The binder covers a surface made mostly of β-strands on its target, a VOC domain-containing protein. Tyrosines and aliphatic side chains lie there among charged groups, with loop prolines alongside.

Target sequence: MANALAVQGIKLHVYPVKDLEKAKAVFTKLLGTEPYADSPYYVGFKVGDQEIGLDPNAHRNGITAPLDYFQVADVETSFHALVKAGVEVHQPLKEVSPGLKIAIMKDADGNLIGLTQK

Starting nanobody sequence: QLQLVESGGGLVQAGGSLRLSCTASGSFAIMGWFRQGPGKEREFVASIDGSDGSTYYADSVKGRFTISRDNAKNTLYLQMNSLKSEDTAVYYCAAGANPYSPDPFDHWGKGTRVTVSS

Here is the predicted structure of the unmutated complex.
């Protein structure tokens, strides 16, 4: 394992939505499955080893376009390597729930880049 | 309004067993149990991820407590074995609608009291 930044894939895709129920109906039809998480605050779909999330509050957090999370083996190492390389931090590294760490970076064009470790 | 209702608390002798239940009114992305002992801050006990079923436990309960979920009944369980006096607490069911928010456990039940007598 020579590459400390090895990406395992893009496993989480979060869509900012303004009308959660309309978006849920579209994604249920598109994905052909019921959401595993279904509330007024977040709708989550599991599709194989990937997750599609609908977040009705994303705009309030400055997230206005779909956000891809790159799953990495060691998010702390990847986060610090990107910071050292001068990549802007949008949301600092945090364990948001047991066993789930995330960070959100921002590139020079303003695109948000998610990092996850699970 | 999403609601969580705990049941199954009571008085039990040290070394005994007890099973807590929590009925949820919706599908949450993460669910778990917390507890608050006399004069202590509320502490994490166990959680289960709604997307893949992964479980996490506080060190103080590993090997003695088992968290599980019945998706058909929207019910979360905590099987507590080998109970000790330090397990005496009010046990709270908790859930997170958005597992990627900075505070993922944002829904709470009223709690059920567990008393372990020596």
């Amino acid at each position: 394992m020579a590459n400390a930044l090895a990406v395992q894939g893009i496993k989480l895709h979060v869509y900012p939505v303004k009308d959660l129920e309309k978006a849920k109906a579209v994604f249920t039809k598109l994905l052909g499955t019921e959401p595993y998480a279904d509330s007024p605050y977040y709708v989550g779909f599991k599709v194989g080893d990937q997750e599609i999330g609908l977040d009705p509050n994303a705009h309030r957090n400055g997230i206005t376009a779909p956000l891809d999370y790159f799953q990495v083996a060691d998010v702390e190492t990847s986060f610090h390597a990107l910071v050292k390389a001068g990549v802007e931090v949008h949301q600092p590294l945090k364990e948001v729930s047991p066993g789930l760490k995330i960070a959100i970076m921002k590139d020079a064009d303003g695109n948000l880049i998610g990092l996850t470790q699970k | 309004q999403l609601q969580l209702v705990e049941s199954g608390g009571g008085l039990v002798q040290a070394g005994g067993s007890l099973r807590l239940s929590c009925t949820a009114s919706g599908s949450f992305a993460i669910m778990g149990w917390f507890r608050q002992g006399p004069g202590k801050e509320r502490e994490f006990v166990a959680s289960i991820d709604g997307s893949d079923g992964s479980t996490y436990y506080a060190d103080s309960v590993k090997g003695r407590f088992t968290i599980s979920r019945d998706n058909a009944k929207n019910t979360l369980y905590l099987q507590m074995n080998s109970l000790k006096s330090e397990d005496t607490a009010v046990y709270y069911c908790a859930a997170g609608a958005n597992p990627y928010s900075p505070d993922p456990f944002d829904h709470w039940g009223k709690g059920t009291r567990v008393t372990v007598s020596s």

All structures and effects here are predicted, and none comes from measurement. Numbering runs sequentially along each chain, without an antibody scheme. Each design changes the reference, meaning the best binder so far.

## A97G

What is your call on A97G, in the binder's CDR3 loop: keep, cut or indifferent? Keep; predicted binding improves, and this becomes the reference. Alanine rests against target Y41, whereas glycine only grazes S39, Y41 and Y42. Binder D103 gains a salt bridge to target K94, perhaps because glycine lets the loop settle differently.

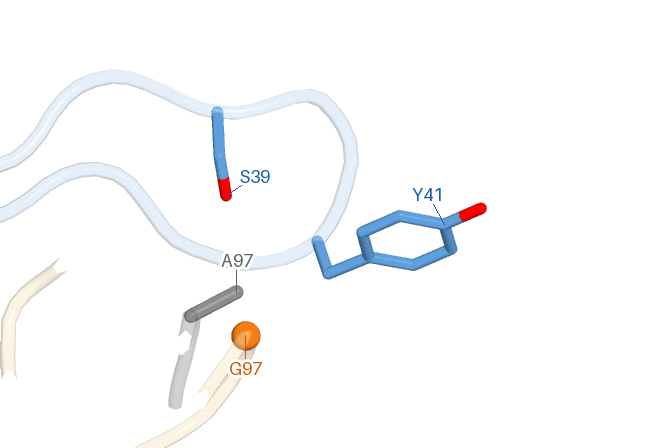
A97G near target S39 and Y41, with the old side chain gray, the new one orange and target residues blue. In every panel, a dashed line is a polar contact in that particular model; the text goes by what most predictions agree on, which may be fewer bonds.

## Y100L

Is Y100L, also in CDR3, likely to strengthen binding? No, it is predicted to be about neutral, so the reference stays. Tyrosine contacts target L12, Y42 and L100 and hydrogen-bonds to E51. Leucine, with no hydroxyl, meets V14 instead. Two links to target K94 disappear, possibly offset by a new bond from binder N98 to the target's Y41 backbone.

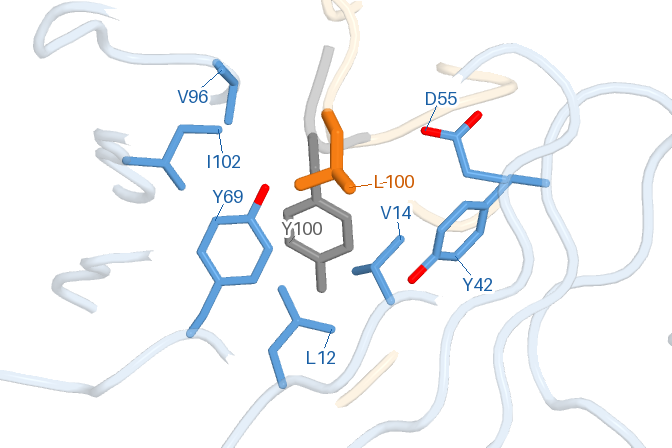
Y100L among target L12, V14 and Y42.

## S47I

Does S47I, just before CDR2, sacrifice binding strength? No, predicted strength improves, and the change carries forward. Serine hardly reaches target P98, while isoleucine packs against its ring, a plausible nonpolar match. Binder F28 and A29 also gain contacts with target S39 and Y42.

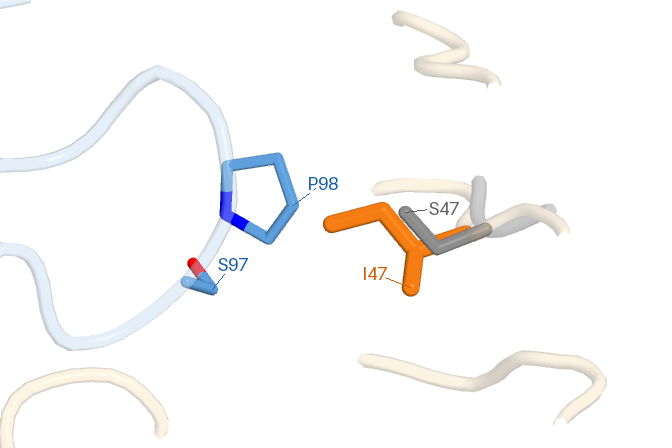
S47I beside target S97 and P98.

## F105Y

Would you keep or cut F105Y, late in CDR3, or is it immaterial? Cut; modelled binding worsens. Phenylalanine brushes target S97, and tyrosine hydrogen-bonds to it. That added bond leaves the decline unexplained.

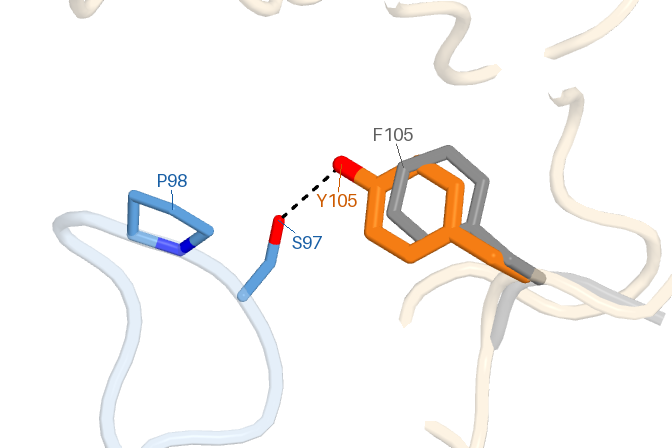
F105Y beside target S97 and P98.

## I30L and N98E

Are I30L in CDR1 and N98E in CDR3 likely to strengthen binding? No, predicted binding is far weaker, and the binder cannot be placed reliably. In the reference, I30 skims target S97, while N98 touches target Y42 and hydrogen-bonds to D55. Glutamate could repel that aspartate, though neither change is tested alone.

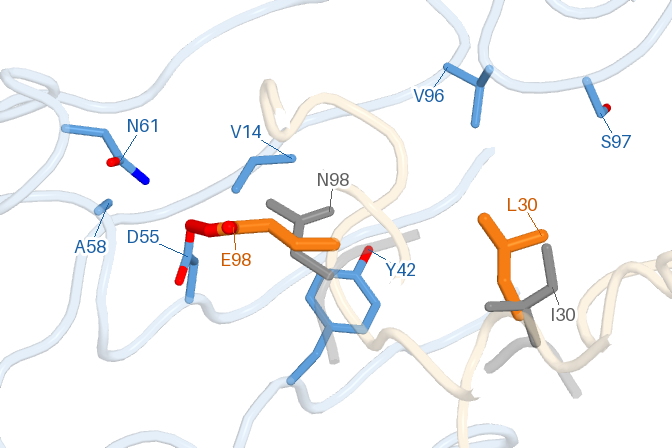
N98E and I30L with target Y42, D55 and S97.

## P99M and Y100I

Do the CDR3 changes P99M and Y100I cost binding strength? Yes, a great deal in the prediction, and no dependable pose emerges. The pair removes a rigid proline lying against target Y42 and the tyrosine bonded to target E51, so both loop shape and fit may suffer.

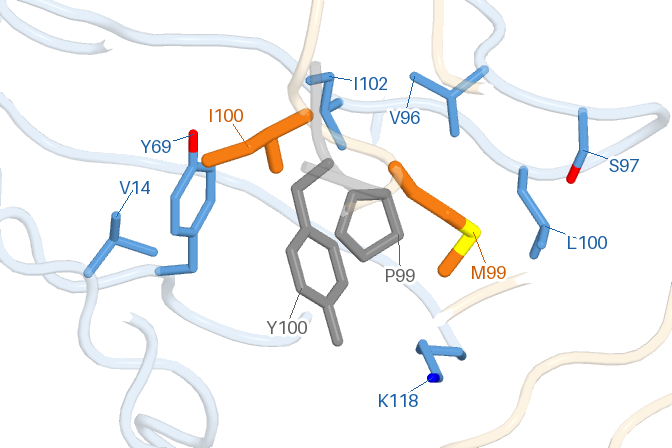
Y100I and P99M with target V14, Y69 and I102.

## A29L, Y100L and P102F

Keep, cut or indifferent: A29L in CDR1, with Y100L and P102F in CDR3? Cut; computed binding is much worse, and the pose is uncertain. Binder A29 had fitted against target Y36 and Y42, while P102 met target Q91 and K94. Since Y100L alone was about neutral earlier, added bulk at the other two sites is a reasonable suspect.

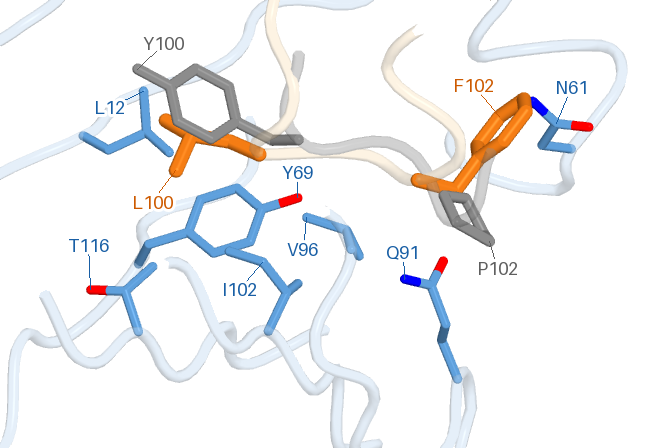
Y100L and P102F laid onto the earlier design's pose, near target L12, Q91 and I102.

## I47S, N98S and Y100L

Is the reversion I47S, with N98S and Y100L in CDR3, likely to strengthen binding? Yes, according to the prediction, and all three enter the reference. The pose shifts, and binder L100 lies against target V14, D55, A58 and I63, a largely nonpolar patch that the tyrosine did not use. Binder S98 preserves the hydrogen bond to target D55, S47 trades packing against target P98 for a bond to S97, and binder S51 now bonds to target E51. Leucine's value may depend on these accompanying changes.

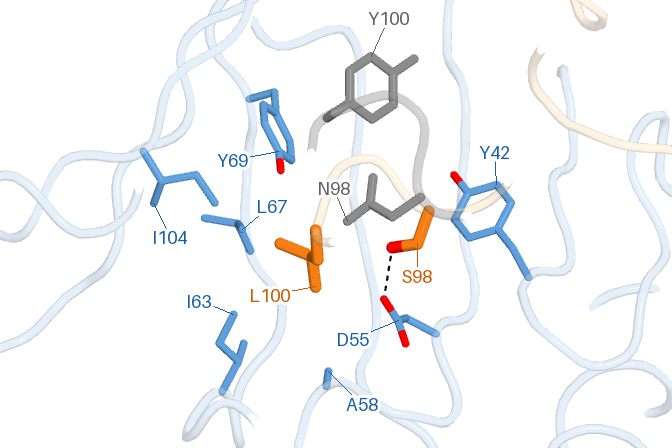
Y100L and N98S near target Y42, D55, A58 and I63, with the old binder laid onto the new pose.

## G50F and F105Q

Do G50F in CDR2 and F105Q in CDR3 sacrifice strength? Yes, predicted strength falls sharply. Like glycine, binder F50 only grazes target Y36, while Q105 gives up light contact with target V96 and S97. The pose moves, and hydrogen bonds to target D38, E51 and D55 vanish, which may explain the loss.

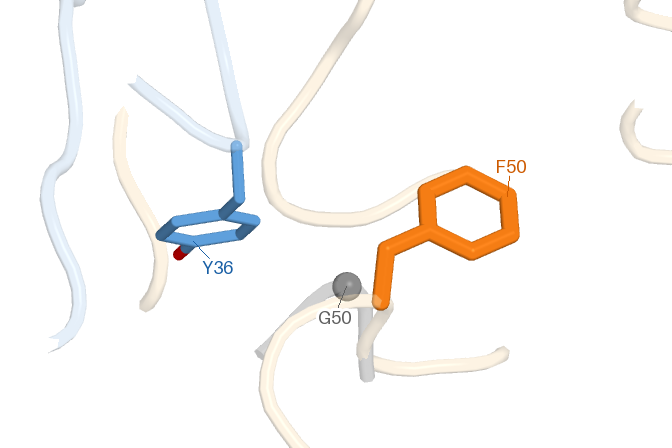
G50F beside target Y36.

## G50Y, G97S and S98W

What is your call on G50Y in CDR2, with G97S and S98W in CDR3? Cut; modelled binding worsens greatly. Binder Y50 and S97 make fuller contact with target tyrosines than the glycines did. However, binder W98 leaves target Y42 and D55 for V96 and L100, and bonds to target D38 and E51 also go. The extra packing apparently cannot replace those polar links.

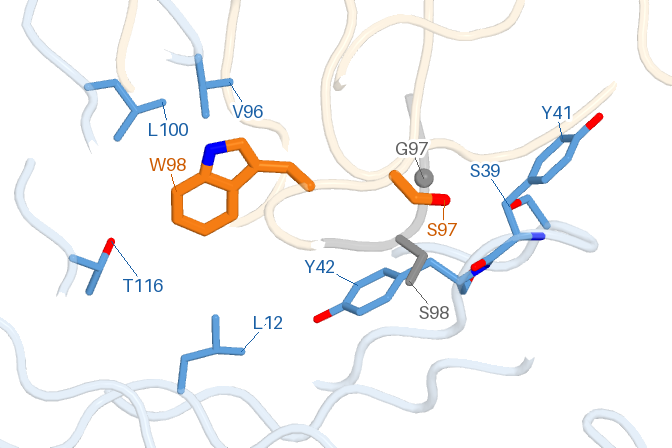
S98W and G97S near target Y41, Y42, V96 and L100, with the old binder laid onto the new pose.

## S101Y

Should S101Y, in CDR3, strengthen binding? No, it is predicted to weaken it severely. The serine's backbone hydrogen-bonds to target K94, whereas tyrosine merely brushes N61. Binder P99 also loses target L12 and Y69, and S27 loses a bond to target D38, suggesting that the large ring disturbs the wider fit.

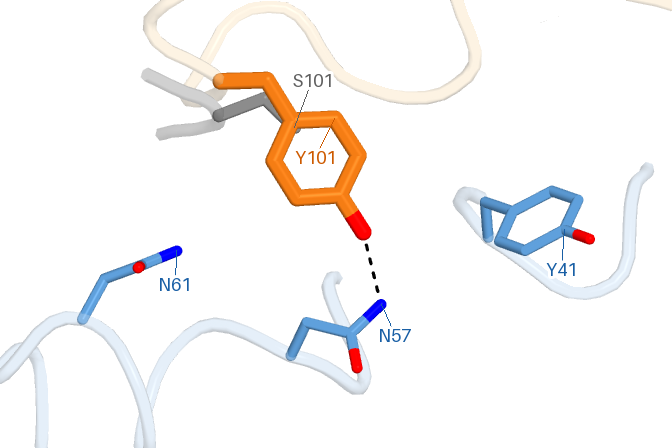
S101Y with target Y41, N57 and N61.

## S51Y

Does S51Y, in CDR2, give up binding strength? Yes, computed strength drops. Tyrosine retains the contacts with target Y36 and K46 and adds bonds to the target backbone at D49 and Q50. It loses serine's hydrogen bond to target E51, which may matter more than the additions.

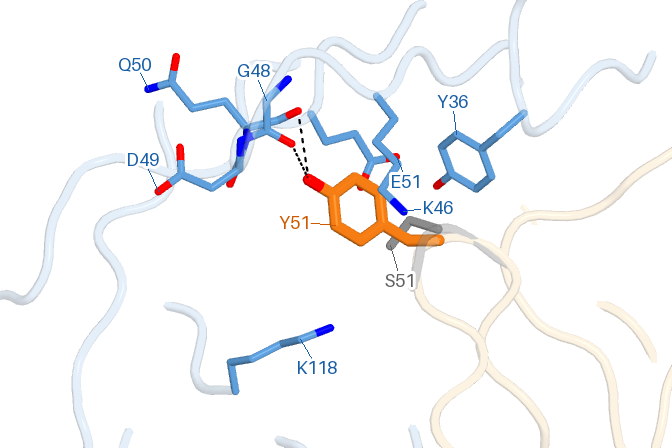
S51Y among target Y36, K46, D49, Q50 and E51.

## F28T and L100H

Keep, cut or indifferent for F28T in CDR1 with L100H in CDR3? Cut; predicted binding is far worse. Threonine scarcely reaches target S39, where phenylalanine packed. The more polar histidine retains target V14 and finds Y69, but leaves D55, A58 and I63. Bonds to target D38 and E51 break too, and either change could be responsible.

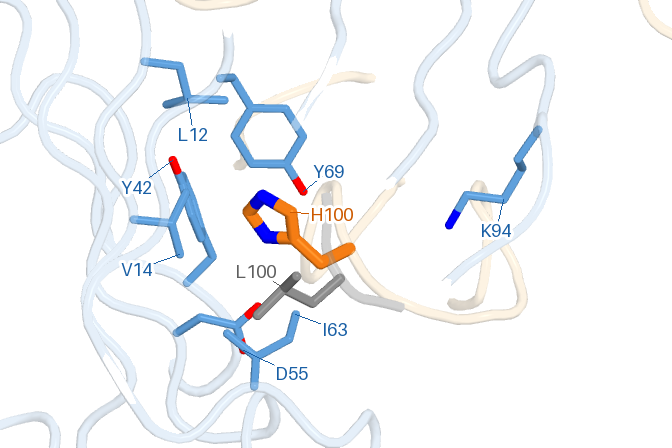
L100H among target V14, D55, I63 and Y69.

## F28D

Is F28D, in CDR1, likely to tighten binding? No, modelled binding is much weaker. Aspartate only skims target A37 and S39, and hydrogen bonds to target D38, E51 and S97 disappear. The phenyl ring may support the loop, and a negative charge may be unwelcome near target D38.

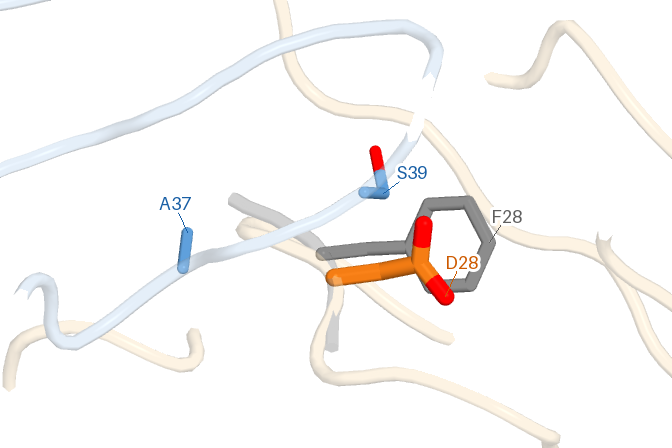
F28D beside target A37 and S39.

## S51T, Y56R and H107Q

Do S51T and Y56R, in and beside CDR2, with H107Q at the end of CDR3, sacrifice strength? Yes, the predicted loss is large. Threonine still touches target Y36 but lacks serine's bonds to K46 and E51. Arginine swaps packing against target S97 for a bond to the P98 backbone, and glutamine adds a bond to target Y41. The lost bonds may outweigh the new ones, but no change is isolated.

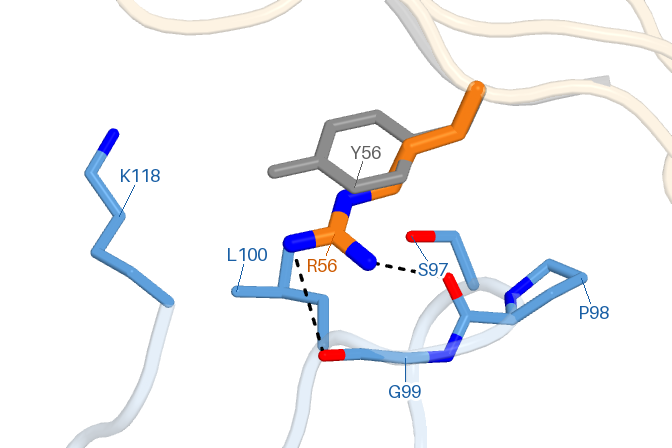
Y56R near target S97, P98 and L100.

## G26A and F105Y

What is your call on G26A in CDR1 with F105Y in CDR3? Keep; predicted binding improves, and both join the reference. Glycine hardly touched target D38, while alanine, with its added methyl, rests against S39. Tyrosine turns a glancing contact into a hydrogen bond with the target's V96 backbone. F105Y alone hurt in the earlier pose, so either its setting matters or A26A supplies the gain.

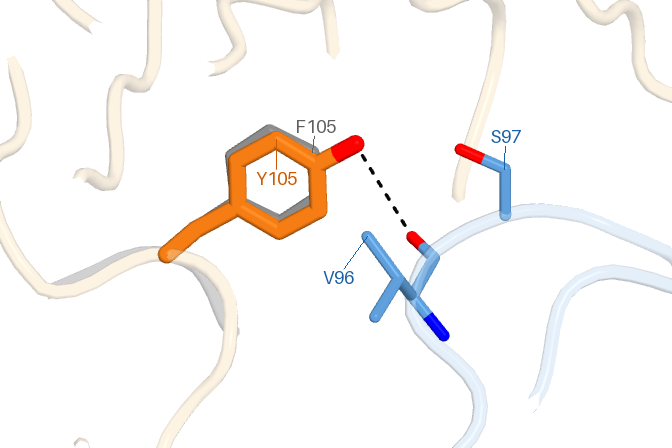
F105Y beside target V96 and S97.

## What this target wants

The best design carries G26A, A97G, N98S, Y100L and F105Y. It is predicted to bind far better than the start, with a confidently modelled interface.

Final sequence: QLQLVESGGGLVQAGGSLRLSCTASASFAIMGWFRQGPGKEREFVASIDGSDGSTYYADSVKGRFTISRDNAKNTLYLQMNSLKSEDTAVYYCAAGGSPLSPDPYDHWGKGTRVTVSS

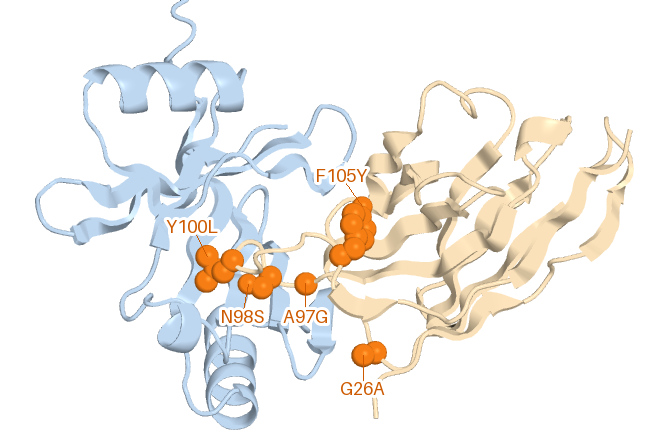
The whole final complex, with the target pale blue, the binder pale orange and side chains that differ from the start as orange spheres.

In the binder's CDR3, the predictions favor glycine at 97 and a small polar residue at 98 bonded to target D55, combined with leucine at 100 against target V14 and I63. Binder P99 packs among target L12, Y42 and Y69, the S101 backbone holds target K94, and Y105 reaches the target's V96 backbone.

In CDR1, they favor alanine at 26, tested only alongside Y105, and phenylalanine at 28, both against target S39, with binder S27 bonded to target D38. Around CDR2, the final pose uses serines at 47 and 51 to bond to target S97 and E51, while binder D52 pairs with target K118.

The predictions argue against tyrosine at binder 51 or 101 and aspartate at 28. Less certainly, because they come in combinations, aromatics at 50 and glutamate or tryptophan at 98 are also best avoided. In this pose, the favored designs add packing while preserving the hydrogen bonds to target D38, E51 and D55.